Target, acyl carrier protein from Pentapetalae: MGSYEAAMYSKTGGSQNYNQRRLIGVAFTQVFRRHFSEEVSGSFLDKSEVTDRVINCVKNFQKVDPSKVTPNAHFQNDLGLDSLDTVEVVMALEEEFGFEIPDNEADKINSINLAVDFIASHPQAK

Starting nanobody, numbered sequentially rather than by an antibody scheme: QVQLVETGGGLVQAGGSLRLSCAASGNIHRFHRMGWYRQAPGKQRELVAAILGESTTGYADSVQGRFTISRDNAKNAVYLQMNSLTPEDTAVYFCNARTFRGGSYSDIEDYWGQGTQVTVSS

A model of the two together, with the target as the first chain:
């Protein structure tokens, strides 16, 4: 079973972030994770930092053209993401920022700026 | 130590329905996210449904409107109601559950069931 629970690899091809297609989140956390380590204990993250990290999370989706990921991009209208992709984006954001997004808020997050506004207002985001 | 066990697969006529169940054993307190994948012969495993909570779900286009994912957090269980089945739905169905704790890098533990065969005859 090992090889096919890893079938999310997309052939383990090196050019795609194949592991990210499944429940995205692994690769992009490595670049930006160090910036907020001082903001523990309920401090809010800086909104510009949150924006950069959200954009990078979304850029790692394989069907997304990275050049279209702007601070106001809509997941569906601008990036072509469907309902399953949107669930995967929410999961990737939870992984990136280290907290669980409540269901009622997850339903509202359909664009970069909405994700940023929610995450930046959440003191448990890391 | 944690095991996911799928049940509810089987042979069904086209147009019929099946309900898959997946339950966790072991000492995981709660999975954060759950989903169902399938793998047809000669194809790669694909995500068909995922659930964040009772109101936040996603479905692949090929199953939208026919499949419904739900979960029972008290039982650490996830379900897939499959209606209007067609032979193209024939596959091994795997449940997946994920936990993570940190936000600085991937601390993902993906748990997979062994799979349950769904066969839809024409």
């Amino acid at each position: 079973m090992g090889s096919y629970e890893a079938a999310m690899y997309s052939k383990t091809g090196g050019s795609q972030n194949y592991n990210q297609r499944r429940l995205i989140g692994v690769a992009f956390t490595q670049v930006f994770r160090r910036h907020f380590s001082e903001e523990v204990s309920g401090s809010f993250l800086d909104k510009s930092e949150v924006t950069d990290r959200v954009i990078n999370c979304v850029k790692n989706f394989q069907k997304v053209d990275p050049s279209k990921v702007t601070p106001n991009a809509h997941f569906q209208n601008d990036l072509g993401l469907d309902s399953l992709d949107t669930v995967e984006v929410v999961m990737a954001l939870e992984e990136e920022f280290g907290f669980e997004i409540p269901d009622n808020e997850a339903d509202k997050i359909n664009s970069i700026n909405l994700a940023v506004d929610f995450i930046a207002s959440h003191p448990q985001a890391k | 130590q944690v095991q996911l066990v799928e049940t509810g697969g089987g042979l069904v006529q086209a147009g019929g329905s099946l309900r898959l169940s997946c339950a966790a054993s072991g000492n995981i307190h709660r999975f954060h996210r759950m989903g169902w994948y399938r793998q047809a012969p000669g194809k790669q495993r694909e995500l068909v449904a995922a659930i964040l909570g009772e109101s936040t779900t996603g479905y692949a286009d090929s199953v939208q409107g026919r499949f419904t994912i739900s979960r029972d957090n008290a039982k650490n269980a996830v379900y897939l109601q499959m209606n209007s089945l067609t032979p193209e739905d024939t596959a091994v169905y795997f449940c997946n559950a994920r936990t993570f704790r940190g936000g600085s890098y991937s601390d993902i533990e993906d748990y997979w069931g062994q799979g349950t065969q769904v066969t839809v005859s024409s």

All structures and binding changes described here are computed predictions, not measurements.

## Position 55

Is S55→M a gain or a loss for binding?

Result: Seemingly neither; the prediction is a wash. Binder S55, in CDR2, only grazes target D103 and D107, and methionine grazes D103 alone. The pose shifts and binder Y105 settles against target F99 and E100, but the longer, oilier side chain appears to find nothing useful itself. The starting design remains the baseline, the best design so far.

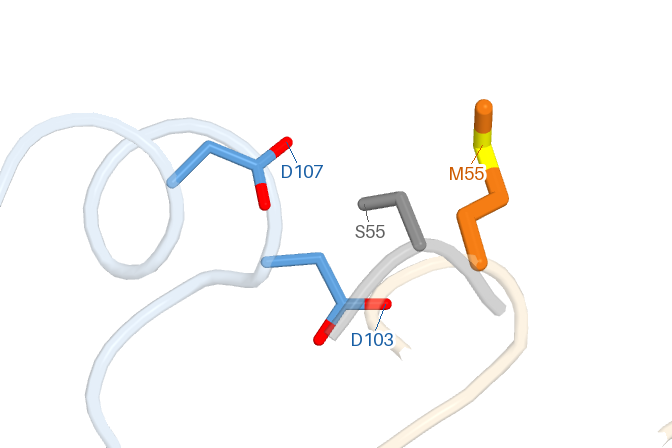
S55→M near target D103 and D107, with the old side chain gray, the new one orange and target residues blue. Only one of the repeated predictions is pictured each time, with dashes for its possible hydrogen bonds; the text counts only contacts that most of the models share.

## Position 30

Does R30→E impair binding to the target?

Result: No, predicted binding is left about intact. Neither residue makes lasting contact with the target from this CDR1 position, which may be why a charge reversal is tolerated. As the pose adjusts, binder H32 and D61 pack against target E94 and D82 respectively, while binder F100 leaves E94. The baseline is unchanged.

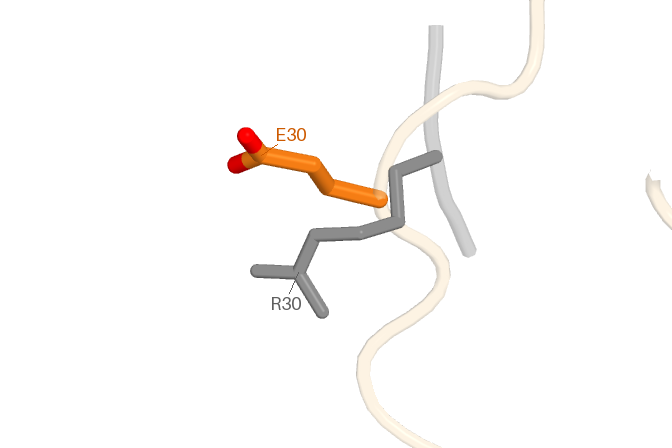
R30→E, with the old binder laid onto the new pose and no target residue close enough to draw.

## Position 56

Is T56→H harmful or helpful to the complex?

Result: Helpful, by prediction. Binder T56, in CDR2, hydrogen-bonds to target D107. Histidine keeps that bond and also rests against target V87 and A106, so its ring seems suited to a spot where an acid borders a nonpolar patch. The pose shifts, bringing binder Y105 against target E95. This mutant becomes the baseline.

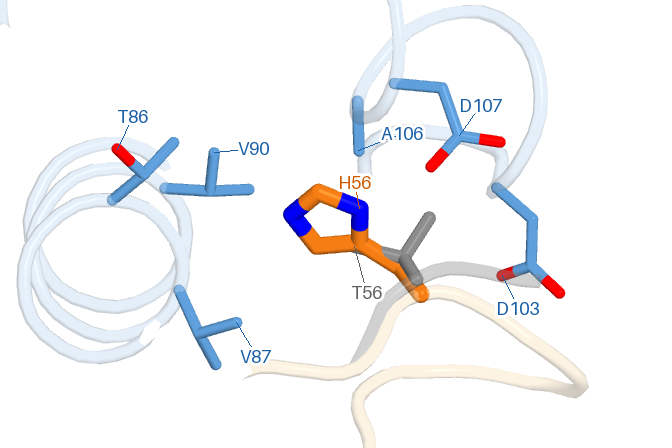
T56→H among target residues including V87, A106 and D107.

## Position 32

With H32→R, does the binder become less sticky toward the target?

Result: No, it is predicted to become stickier. Binder H32, in CDR1, hydrogen-bonds to target E94 and lies against E100. Arginine forms salt bridges with both, packs against target M91 and E100, and hydrogen-bonds to the backbone of target I101. Its length and positive charge plausibly let it span this acidic site. In the shifted pose, binder R98 gains a salt bridge with target E88, while binder Y105 parts from target E95. The mutation joins the baseline.

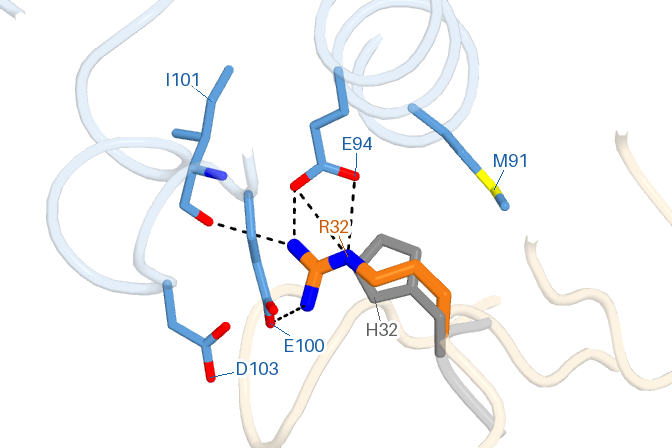
H32→R near target M91, E94, E100 and I101, with the old binder laid onto the new pose.

## Position 56 again

Would H56→S be a gain or a loss for binding?

Result: Seemingly a loss, as computed. Serine preserves the hydrogen bond to target D107 but gives up the packing against V87 and A106. Elsewhere, target D103 gains a salt bridge with binder R32 and loses a hydrogen bond with binder S55. Threonine, serine and histidine all bond to D107, so histidine's advantage probably lies in its extra packing. The baseline keeps H56.

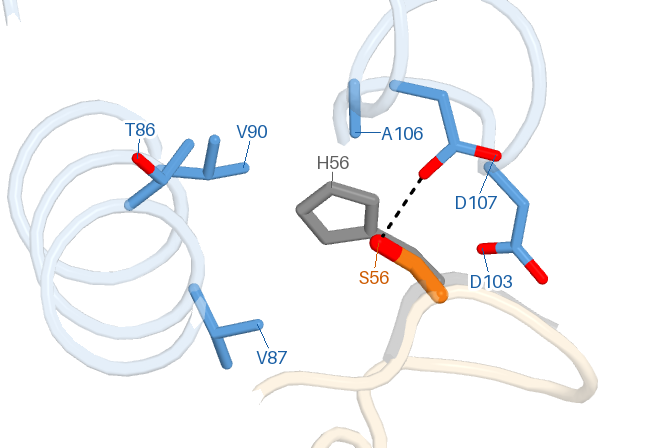
H56→S among target residues including V87, A106 and D107.

## Positions 32, 54 and 105

Does R32→N/E54→F/Y105→D impair binding?

Result: Yes, predicted binding is severely impaired. Binder N32 still touches target E100, but lacks arginine's salt bridges and its bond to target I101. Binder F54 merely brushes target D103, where E54 makes a backbone hydrogen bond. In CDR3, D105 gives up tyrosine's packing against target G98 and F99 for a glancing contact with K126.

The pose also moves: binder R33 and R98 lose salt bridges with target E88, and binder L52 leaves target M91, although binder F100 picks up target F99 and E100. Losing R32 is a likely contributor, but this mutant cannot separate the three mutations. None is kept.

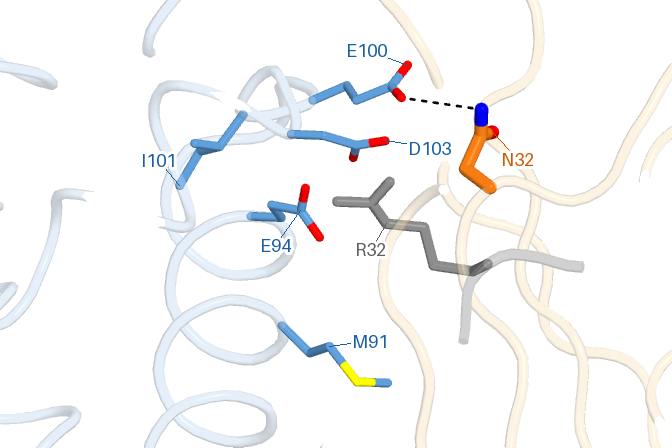
R32→N near target M91, E94, E100, I101 and D103.

## Position 52

Is L52→F harmful or helpful to the complex with the target?

Result: Very harmful, in the prediction. Binder L52, in CDR2, sits on the nonpolar target residues V90 and M91. Phenylalanine touches both and reaches target E94 and A106 too, so lost contacts do not explain the outcome. The pose shifts, perhaps because the rigid ring is too bulky for the space. L52 stays in the baseline.

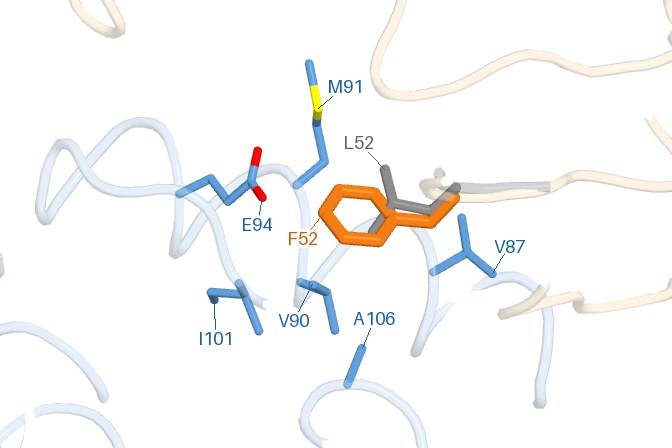
L52→F among target residues including V90, M91, E94 and A106.

## Positions 31, 55 and 59

With F31→L/S55→T/Y59→G, does the binder hold the target less tightly?

Result: No, it is expected to hold more tightly. Binder position 31 has no steady target contact before or after, and T55 repeats serine's backbone and side-chain hydrogen bonds to target D103. In CDR2, G59 retains the backbone bond to target S83 and adds a backbone-to-backbone bond with L84. Nearby, binder D61 gains packing and a backbone hydrogen bond with target D82.

Glycine's flexibility may let this stretch lie closer to the target, though no mutant tests it alone. All three mutations enter the baseline.

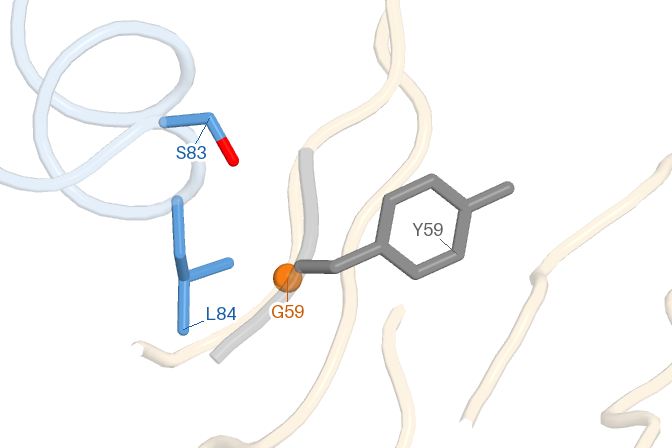
Y59→G beside target S83 and L84.

## Positions 58, 98 and 106

Is G58→D/R98→H/S106→L a gain or a loss for binding?

Result: Seemingly a large loss, by prediction. In the baseline, binder G58 in CDR2 skims target S83, L84 and V87. In CDR3, R98 leans on target M91 and S106 just reaches target E95. The mutant cannot be placed reliably on the target, so its contacts are unknown. Putting an acid beside nonpolar residues or shortening R98 could be costly, but the cause is unresolved. The baseline stands.

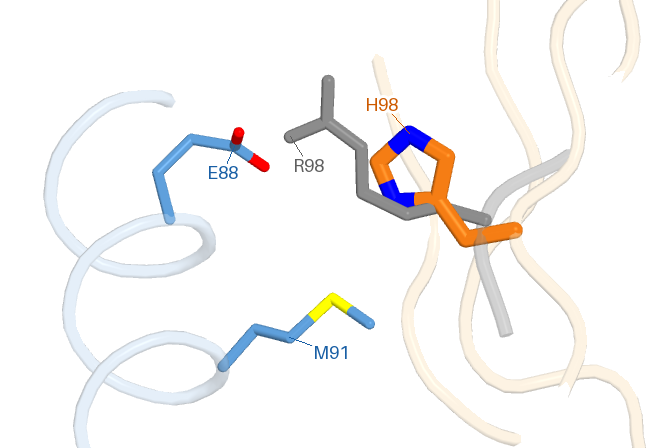
R98→H near target E88 and M91, with the mutant laid onto the earlier design's pose.

## Position 54

Does E54→N weaken binding?

Result: No, modelled binding stays about the same. Both residues hydrogen-bond to target D103 through the CDR2 backbone, which probably explains why exchanging an acid for an amide matters little. A salt bridge between binder R30 and target E100 disappears without evident cost. The baseline retains E54.

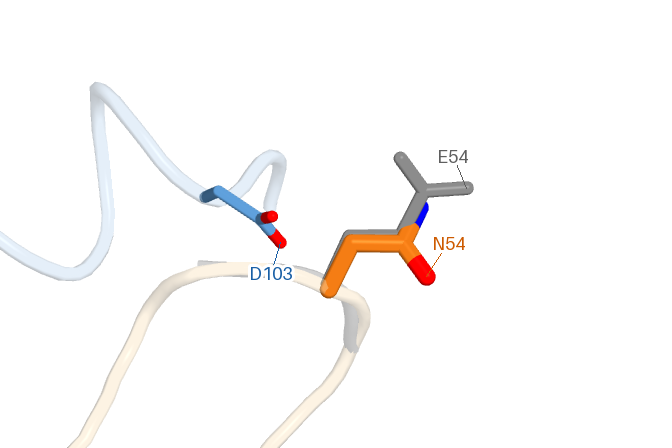
E54→N beside target D103, with the old binder laid onto the new pose.

## Histidine at position 32

Is the reversal R32→H harmful or helpful?

Result: Strongly harmful, as computed. Histidine hydrogen-bonds to target E94 and touches E100, but both salt bridges go, along with the contacts to target M91 and the I101 backbone. The pose shifts, and binder F100 lifts off target E94 and E95. A shorter, mostly neutral side chain apparently cannot stand in for arginine, which remains in the baseline.

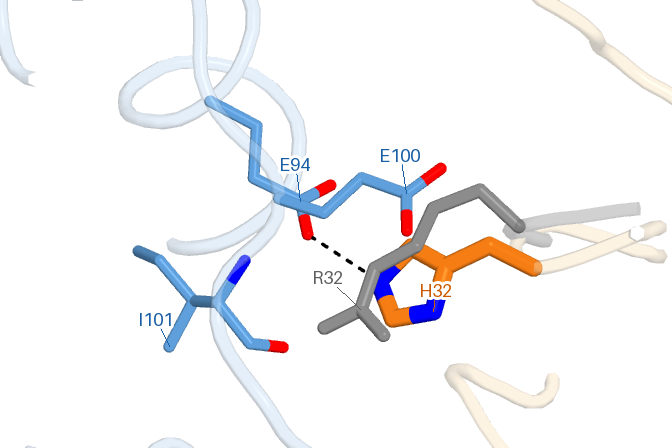
R32→H near target E94, E100 and I101, with the old binder laid onto the new pose.

## Leucine at position 32

With R32→L, does the binder become less sticky?

Result: Yes, it is predicted to be far less sticky. Leucine keeps only the packing against target E100, and its side chain can form neither salt bridges nor hydrogen bonds. In the altered pose, binder G59 and D61 lose their backbone bonds to target L84 and D82, and binder F100 leaves target E94. Nonpolar bulk seems a poor substitute for charge here. The mutation is dropped.

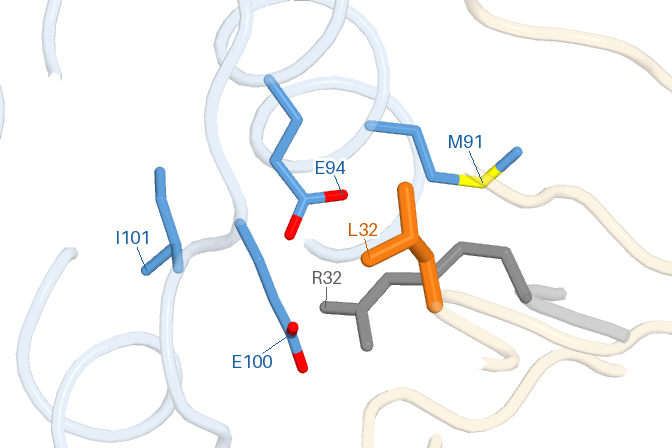
R32→L near target M91, E94, E100 and I101.

## Position 53

Does G53→I amount to a gain or a loss?

Result: Seemingly a heavy loss in predicted binding. Binder G53, in CDR2, makes only faint contact with target D103, and with isoleucine no dependable arrangement of the complex emerges. A branched side chain may not fit, or the loop may need glycine's backbone freedom, but there are no new contacts to settle the matter. The baseline keeps G53.

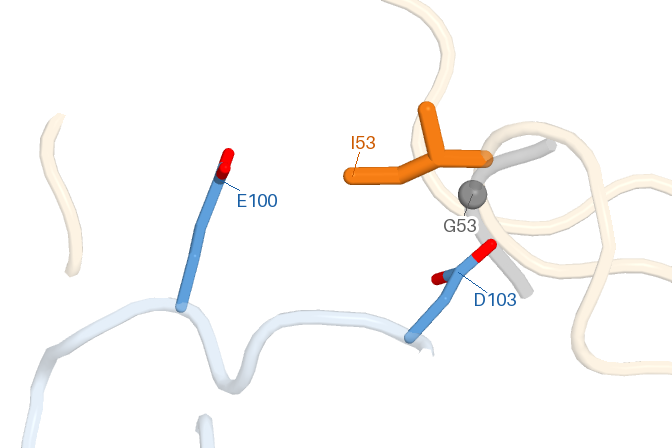
G53→I near target E100 and D103.

## Position 52 again

Does L52→I impair binding to the target?

Result: Yes, predicted binding is impaired, though less than with phenylalanine. Isoleucine keeps leucine's contacts with target V90 and M91 and adds V87, so the contacts alone do not explain the decline. Both replacements touch more of the target yet fare worse, suggesting that leucine's particular shape matters. The baseline is unchanged.

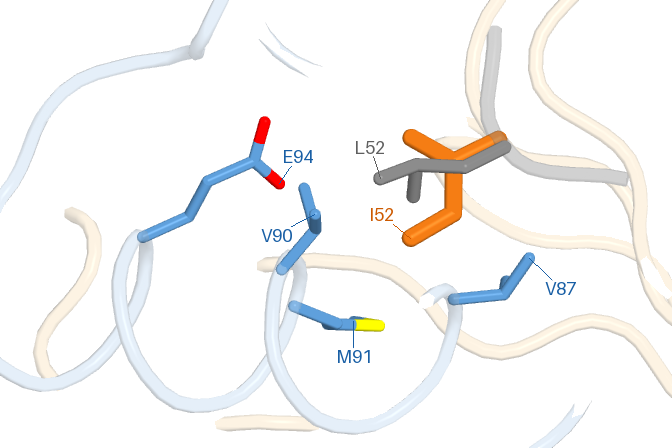
L52→I among target V87, V90, M91 and E94.

## Position 108

Is I108→G harmful or helpful to the complex?

Result: Helpful, as modelled. Binder I108, in CDR3, rests against target E95, whereas glycine has no lasting target contact. The pose shifts and binder F100 also leaves E95, but binder S104 now hydrogen-bonds to it. Binder Y105 gains packing against target M91 and a hydrogen bond to E94. Removing the side chain may free the loop to present polar groups to these acids. This mutant becomes the baseline.

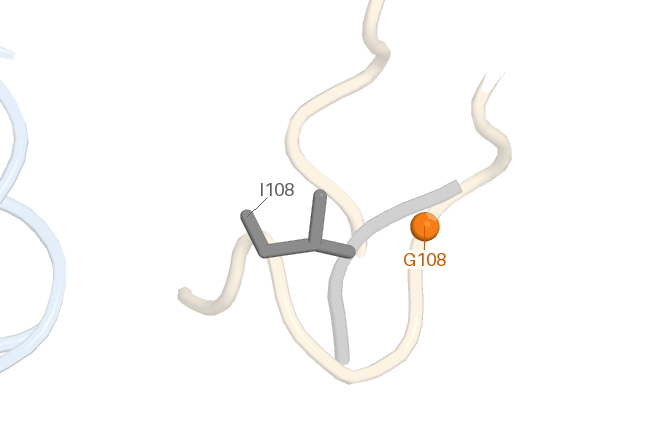
I108→G, with the old binder laid onto the new pose and no target residue close enough to draw.

## What does this target want from a binder?

The best design carries F31→L/H32→R/S55→T/T56→H/Y59→G/I108→G and is predicted, with a confidently modelled interface, to bind far better than the starting nanobody.

Its sequence: QVQLVETGGGLVQAGGSLRLSCAASGNIHRLRRMGWYRQAPGKQRELVAAILGETHTGGADSVQGRFTISRDNAKNAVYLQMNSLTPEDTAVYFCNARTFRGGSYSDGEDYWGQGTQVTVSS

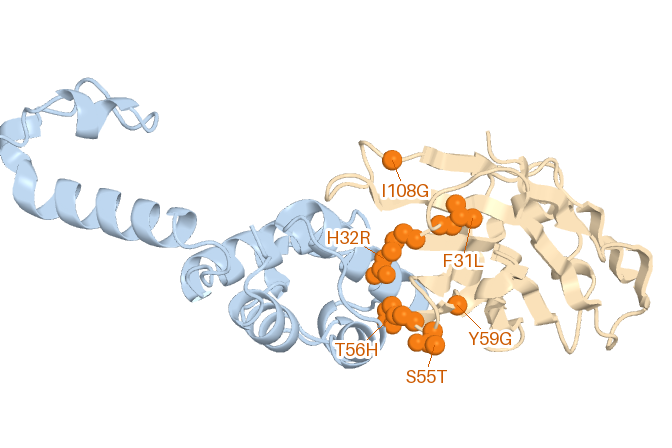
The whole final complex, with the target pale blue, the binder pale orange and side chains that differ from the start as orange spheres.

The predictions favor a binder that pairs with the target's acids while fitting its nonpolar helical patch. The clearest preference is for arginine at binder position 32, bridging target E94 and E100. Leucine is favored at 52, over target V90 and M91, and histidine at 56, where it combines a bond to target D107 with packing against V87 and A106.

Around these, the binder backbone at 54, 55, 59 and 61 bonds to target D103 and the stretch from D82 to L84, while framework L47 covers target L84 and E88. In CDR3, F100 lies along target E94 and G98 to E100, and binder S104, Y105 and S106 hydrogen-bond to target E94 or E95. Glycine at binder 108 appears to assist that loop; glycine at 59 is supported only as part of a combined change.

The predictions argue against replacing binder R32 with histidine or leucine, exchanging L52 for phenylalanine or isoleucine, shrinking H56, or putting a bulky residue at 53. The single substitutions tried at 30, 54 and 55 make little difference. Overall, they favor matching charge and shape over simply touching more of the target.